# Substitutions in a nanobody modelled against ribonuclease VapC

Target, ribonuclease VapC from a Planctomycetaceae bacterium: MKNVYVLDASVALKAQLAEAGSEQARKLVADFLNGEIELIAPSTILVEIGHALTRAERRGIIPVGDSERLYKGFLRTSPRIIDFSQLLFRAITLSSETRIGVYDCLYVALEEREECELMTADERLVNTMAGKFDRIVVLEQK

Starting nanobody, numbered sequentially along the chain: DVQLQASGGGSVQAGGSLRLSCVASQNIDITGATGWYRQVPGSQRERVALIIGTTTYYAGSVEGRFTISRDNAKNSIYLQMNNLKPEDSAVYYCRAYKGKVYWGQGTQVTVSS

In silico complex, binder last:
Amino acid sequence: MKNVYVLDASVALKAQLAEAGSEQARKLVADFLNGEIELIAPSTILVEIGHALTRAERRGIIPVGDSERLYKGFLRTSPRIIDFSQLLFRAITLSSETRIGVYDCLYVALEEREECELMTADERLVNTMAGKFDRIVVLEQK
Amino acid sequence: DVQLQASGGGSVQAGGSLRLSCVASQNIDITGATGWYRQVPGSQRERVALIIGTTTYYAGSVEGRFTISRDNAKNSIYLQMNNLKPEDSAVYYCRAYKGKVYWGQGTQVTVSS
């Protein structure tokens, strides 16, 4: 039996960068690649990572031309992708109730449906969902 | 279904060590993120150390000083805390996942300067 986790875009992005929490994010991805755990994510993660990498490039955080290279790195280590449309109505309800954006609520909807834990680097998500969803785990700490 | 019993807290001077234990009422070796959180009054619980799969993860503030371990035969999770600092003072809670999240009752750690 495998431990299944929902992988948040924040953790997936850190696995491609050199910043606080990147080593822990890479450890998690390595466990997935070794078959110790399974990682799943809504299909919107594919756009979110591309958006975040190109924004980092425009802001000088990564070198010009590195967005595509790092995105290929993400694709080689990509979690199993779940069609976001299956999650959308539940994510909209969660977003209305919690005032968290629907993109983040897709991850929460997925972990709720699959009865597994969500790995995130976004402490705000965990704090806002506290008391309602306790399956959200902050991977990165400062 | 799962009960977690935390113990091992106490008062210690800065630089000292403590070892926390958490005993589960049933097998937790197949679960998700398992480990320790801590909380000071007025703040949210924060992650201290977790075991995910076979890999350990630590808060940056405790890395190199704390060591998490698990003994599956005893259904137990441990936290060895060395070189304790006053800012480590908190109630420490063990956490396990088996279909849902379970929390221990907490054990107080107080580090005086």
């Amino acid at each position: 039996m495998k431990n299944v986790y929902v992988l948040d875009a924040s953790v997936a992005l850190k696995a491609q960068l050199a910043e606080a929490g990147s080593e822990q994010a890479r450890k998690l991805v390595a466990d997935f690649l070794n078959g110790e755990i399974e990682l799943i994510a809504p299909s919107t993660i594919l756009v979110e990572i591309g958006h975040a990498l190109t924004r980092a490039e425009r802001r000088g955080i990564i070198p010009v031309g590195d967005s595509e290279r790092l995105y290929k790195g993400f694709l080689r280590t990509s979690p199993r992708i779940i069609d976001f449309s299956q999650l959308l109505f539940r994510a909209i309800t969660l977003s209305s109730e919690t005032r968290i954006g629907v993109y983040d609520c897709l991850y929460v909807a997925l972990e709720e449906r699959e009865e597994c834990e969500l790995m995130t680097a976004d402490e705000r998500l965990v704090n806002t969902m506290a008391g309602k969803f306790d399956r959200i785990v902050v991977l990165e700490q400062k | 279904d799962v009960q977690l019993q935390a113990s091992g807290g106490g008062s210690v001077q800065a630089g000292g060590s403590l070892r926390l234990s958490c005993v589960a009422s049933q097998n937790i070796d197949i679960t998700g993120a398992t480990g320790w959180y801590r909380q000071v009054p007025g703040s949210q619980r924060e992650r201290v150390a977790l075991i995910i799969g076979t890999t350990t993860y630590y808060a940056g503030s405790v890395e190199g000083r704390f060591t998490i371990s698990r003994d599956n035969a005893k259904n137990s999770i441990y936290l060895q805390m060395n070189n304790l600092k006053p800012e480590d003072s908190a109630v420490y809670y063990c956490r396990a996942y088996k279909g849902k999240v379970y929390w221990g009752q907490g054990t107080q750690v107080t580090v005086s300067s």

All structures and effects here were computed, and none was measured in an assay.

## 1. I30V/T55I/Y57S

Predicted affinity was far lower with I30V/T55I/Y57S, and no reliable binding pose emerged. In the starting CDR2, T55 had hydrogen-bonded to target D31, while Y57 lay against target Q24, K27, L28 and L139. Isoleucine cannot make that bond and serine covers little surface, so either could have hurt. I30, in CDR1, had only grazed target N3.

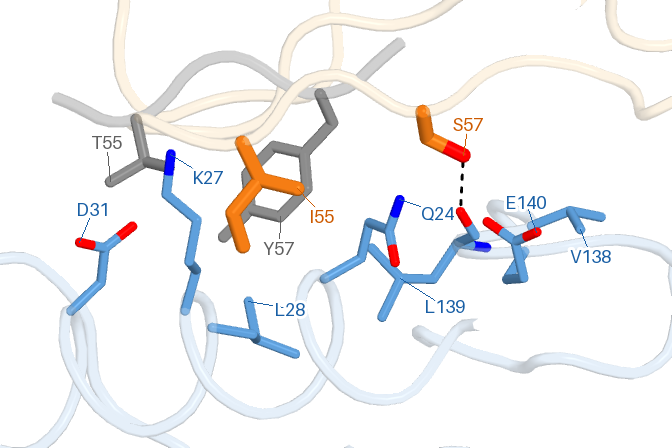
Y57S and T55I near target Q24, K27, L28 and D31, with old side chains gray, new ones orange and target residues blue. In every panel, a dashed line is a polar contact in that particular model; the discussion ignores those that don't recur across predictions.

## 2. Y57W

Y57W alone was expected to reduce affinity. Tryptophan reached target A25 but gave up tyrosine's packing on K27 and hydrogen bond to the L28 backbone. Binder I52, Y58 and G99 also lost contacts while T31 and G60 gained some, suggesting that the larger ring shifted the interface unfavorably in this background.

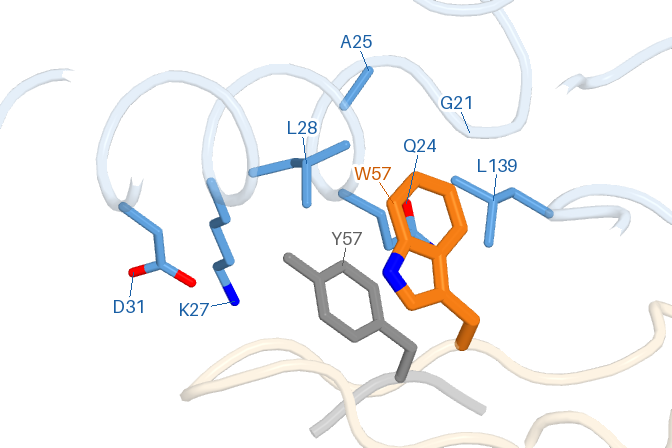
Y57W beside target Q24, A25, K27, L28 and L139.

## 3. A33W/Y97N

A33W/Y97N was predicted to destabilize the complex severely, leaving no trustworthy pose. The backbone of binder A33 had bonded to target Y5 and E117, so a tryptophan there may have crowded the target. In CDR3, asparagine also removed a ring that had rested on target E117 and R135.

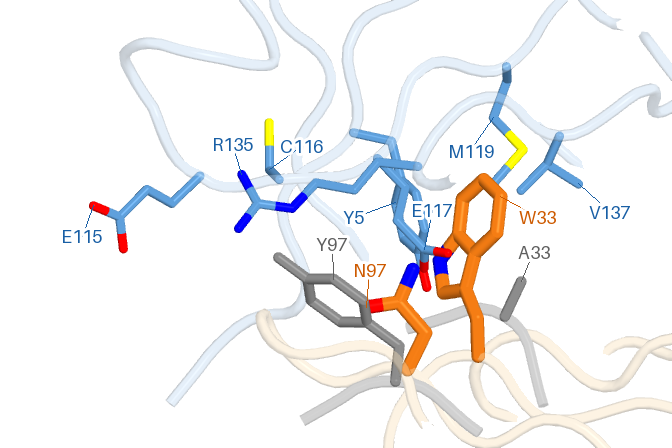
A33W and Y97N, laid onto the earlier pose, near target Y5, E117 and R135.

## 4. L50I

With L50I, predicted affinity fell sharply and the nanobody could not be placed with confidence. This CDR2 leucine had only brushed target V137, so its contacts did not explain the result. Branching closer to the backbone may have disturbed the nanobody's own packing.

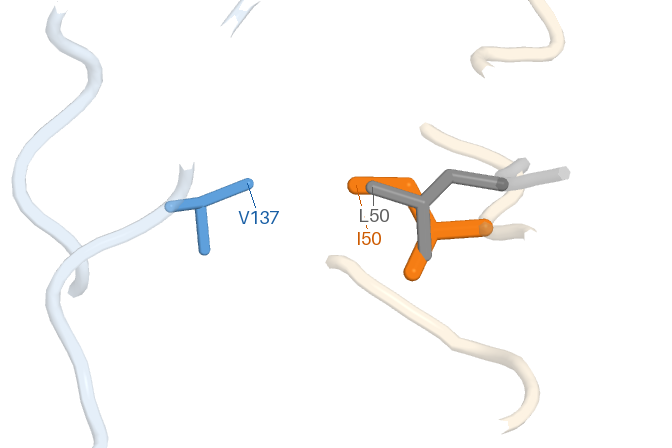
L50I next to target V137.

## 5. Y97Q

Y97Q left predicted affinity essentially unchanged. Glutamine still packed on target E117 and R135 but lost tyrosine's hydrogen bond to the E115 backbone. New contacts elsewhere, including binder T54 with target D31, may have compensated. The starting nanobody remained the best design so far.

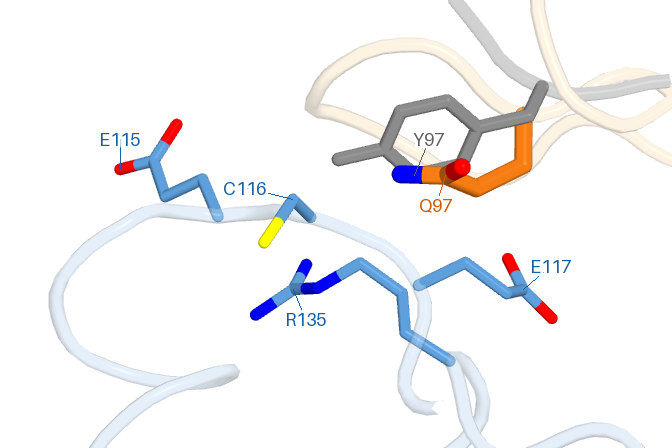
Y97Q among target E115, C116, E117 and R135.

## 6. G53A

G53A was expected to enhance affinity, and this candidate became the best design so far. The CDR2 glycine had skimmed target N3, Y5 and I37, and alanine merely skimmed E36. Such light contact explained little, although alanine may have steadied the loop by restricting its backbone.

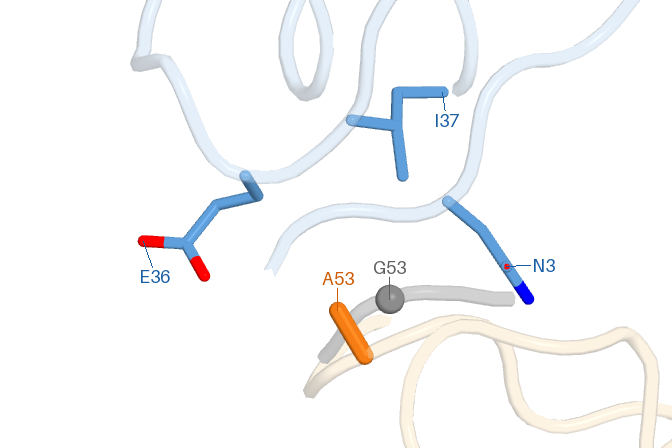
G53A near target N3, E36 and I37.

## 7. D29T/Y97F

Added to G53A, D29T/Y97F raised predicted affinity, and both substitutions were carried forward. Binder position 29 lost its hydrogen bond to target N3 and made no lasting contact. Phenylalanine gave up the bond to the target E115 backbone but packed on C116 as well as E117 and R135. Broader packing may have helped, though neither substitution was tested alone.

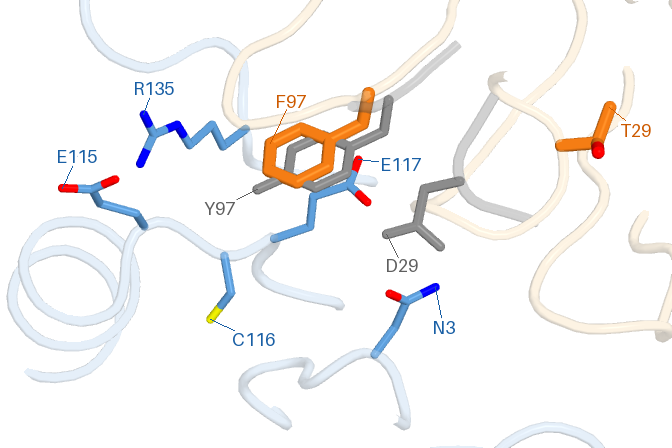
Y97F and D29T with target N3, C116, E117 and R135.

## 8. T31M/T56F/Y57W

The candidate T31M/T56F/Y57W was predicted to stabilize the complex and became the best design so far. Binder M31 kept a backbone bond to target N3. F56 only grazed target Q24, and the backbone bond to target K27 passed from binder position 56 to T54, which also packed on D31. Binder T55 traded its bond to target D31 for packing on L28.

W57 lay against target Q24, A25 and L139, losing tyrosine's contacts with K27 and the L28 backbone. Since Y57W alone had lowered predicted affinity in the starting design, either the new surroundings suited it or the other substitutions outweighed its cost.

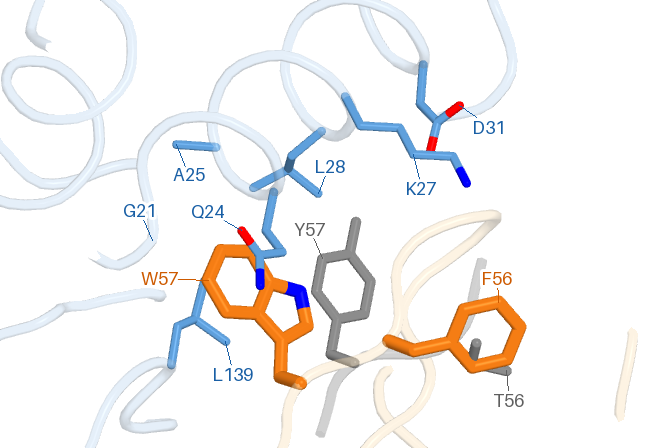
Y57W and T56F beside target Q24, A25, K27 and L139.

## 9. G32R/A53R

Predicted affinity dropped steeply for G32R/A53R, which yielded no dependable pose. Binder G32 had sat near target N3, Y5 and E117, and A53 had by now settled against target D31. Despite the nearby acidic groups, arginine may have been too bulky at one or both sites.

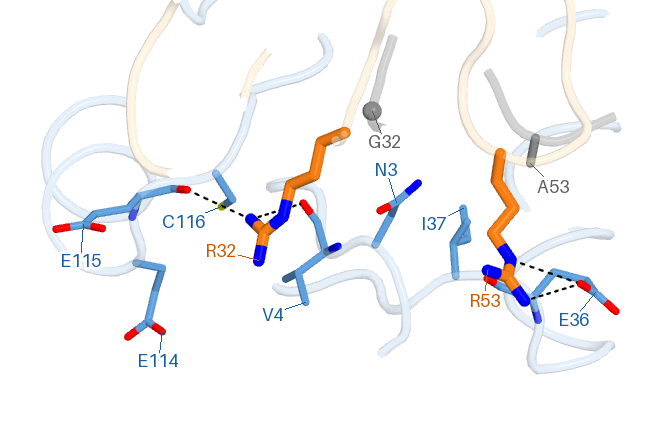
G32R and A53R near target N3, E36, I37 and E115.

## 10. R95Y/G99F

R95Y/G99F was expected to reduce affinity greatly, and its pose was unresolved. Binder R95 had formed a salt bridge with target E117 and a hydrogen bond to the D134 backbone. Losing that charge was a plausible cause, but so was a ring replacing G99, which had lightly touched target E115 and R135.

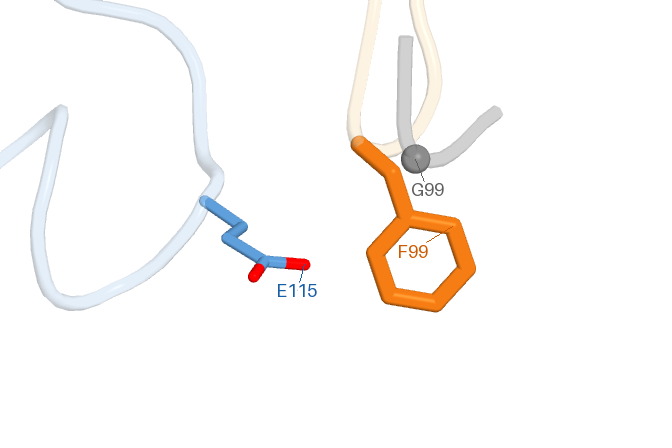
G99F, laid onto the earlier pose, beside target E115.

## 11. T54P/V101E

The model predicted that T54P/V101E would strongly destabilize the complex, and offered no convincing pose. Binder T54 had hydrogen-bonded to target K27 and D31, and proline lacks both its hydroxyl and its backbone NH. Glutamate put a negative charge where V101 had packed on target D134 and R135. Either change could have been responsible.

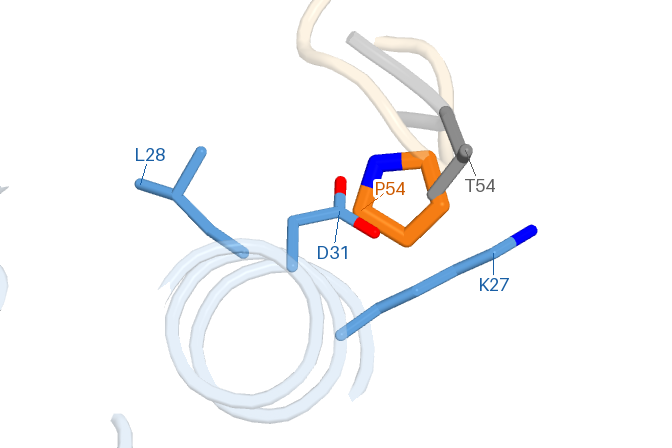
T54P, laid onto the earlier pose, near target K27, L28 and D31.

## 12. G32N/I52A/F56V

For G32N/I52A/F56V, predicted affinity was much lower and the pose uncertain. Binder I52 had packed into a hydrophobic patch of target Y5, L28, M119 and L139, which alanine probably could not fill. Asparagine may also have crowded position 32, whereas F56 had little contact to lose.

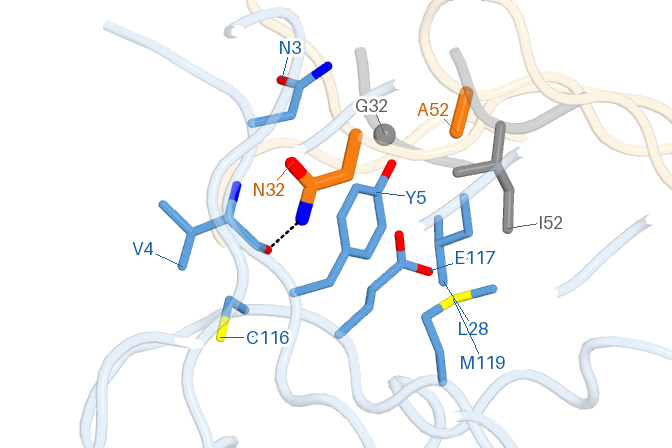
I52A and G32N near target N3, Y5, L28 and M119.

## 13. K100R

K100R had no clear effect on predicted affinity and was not kept. Neither basic side chain held a steady contact from this CDR3 position. Binder R47 gained a bond to the target E140 backbone and W57 reached target Q141, without evident benefit.

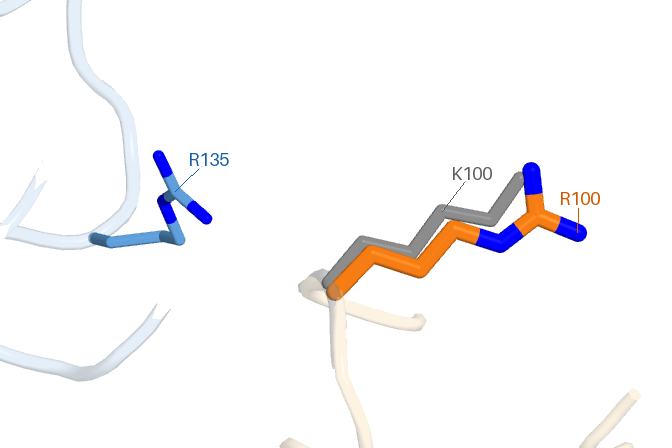
K100R with target R135.

## 14. I30V

Predicted affinity stayed about level with I30V, so isoleucine was retained. Both residues bonded to target N3 through their backbone, which likely made the shorter side chain unimportant.

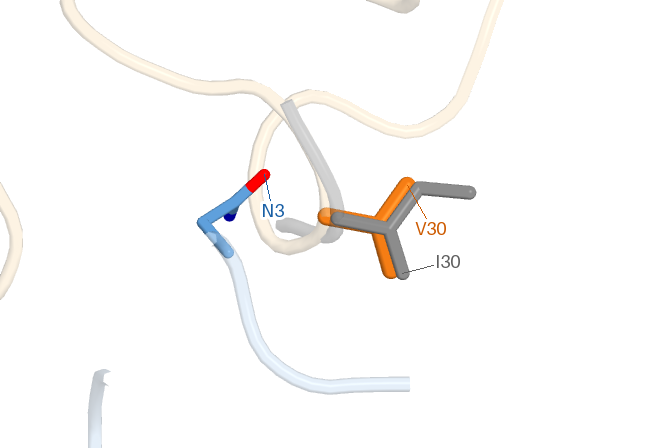
I30V next to target N3.

## 15. I30V/A33L/G99A

I30V/A33L/G99A was expected to reduce affinity and was set aside. Binder L33 kept the backbone bond to target E117 and added packing on Y5, E117 and V137, but V30 lost its bond to target N3. A99 only brushed target R135. Since I30V alone had been neutral, added bulk at 33 or 99 may have displaced the loops.

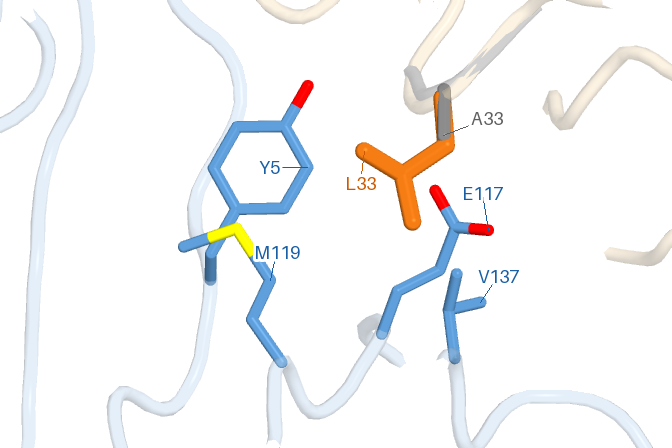
A33L among target Y5, E117, M119 and V137.

## Final design and what the target favors

The best design overall was candidate 8, carrying D29T/T31M/G53A/T56F/Y57W/Y97F. Its modelled interface was confident and its predicted affinity far higher than at the start.

Final sequence: DVQLQASGGGSVQAGGSLRLSCVASQNITIMGATGWYRQVPGSQRERVALIIATTFWYAGSVEGRFTISRDNAKNSIYLQMNNLKPEDSAVYYCRAFKGKVYWGQGTQVTVSS

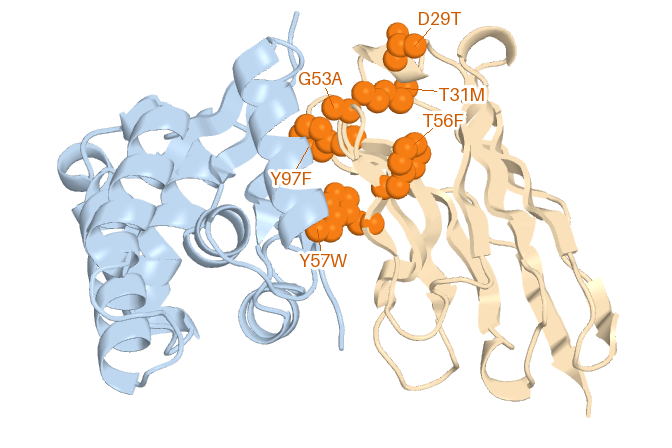
The final complex, target pale blue and binder pale orange, with side chains that differ from the start as orange spheres.

The predictions favored a CDR2 with hydrophobic I52 on the target's Y5/L28/M119/L139 patch, alanine over glycine at 53, and T54 hydrogen-bonding to target K27 and D31. An aromatic residue at 57 covered target Q24 and L139, though tryptophan appeared in an improved candidate only alongside other substitutions.

In CDR3, the favored design paired positively charged R95 with target E117, laid F97 across C116, E117 and R135, and packed nonpolar V101 on D134 and R135. Glutamine was also tolerated at 97. Backbone bonds completed the interface, from binder I30 and M31 to target N3, from A33 to target E117, and from framework R47 to the main chain of target V138.

The predictions argued most directly against isoleucine at binder position 50. On the weaker evidence of combined substitutions, they also disfavored enlarging G32, A33 or G99, arginine at 53, shrinking I52 or the ring at 57, proline at 54, removing the charge at 95, and glutamate at 101.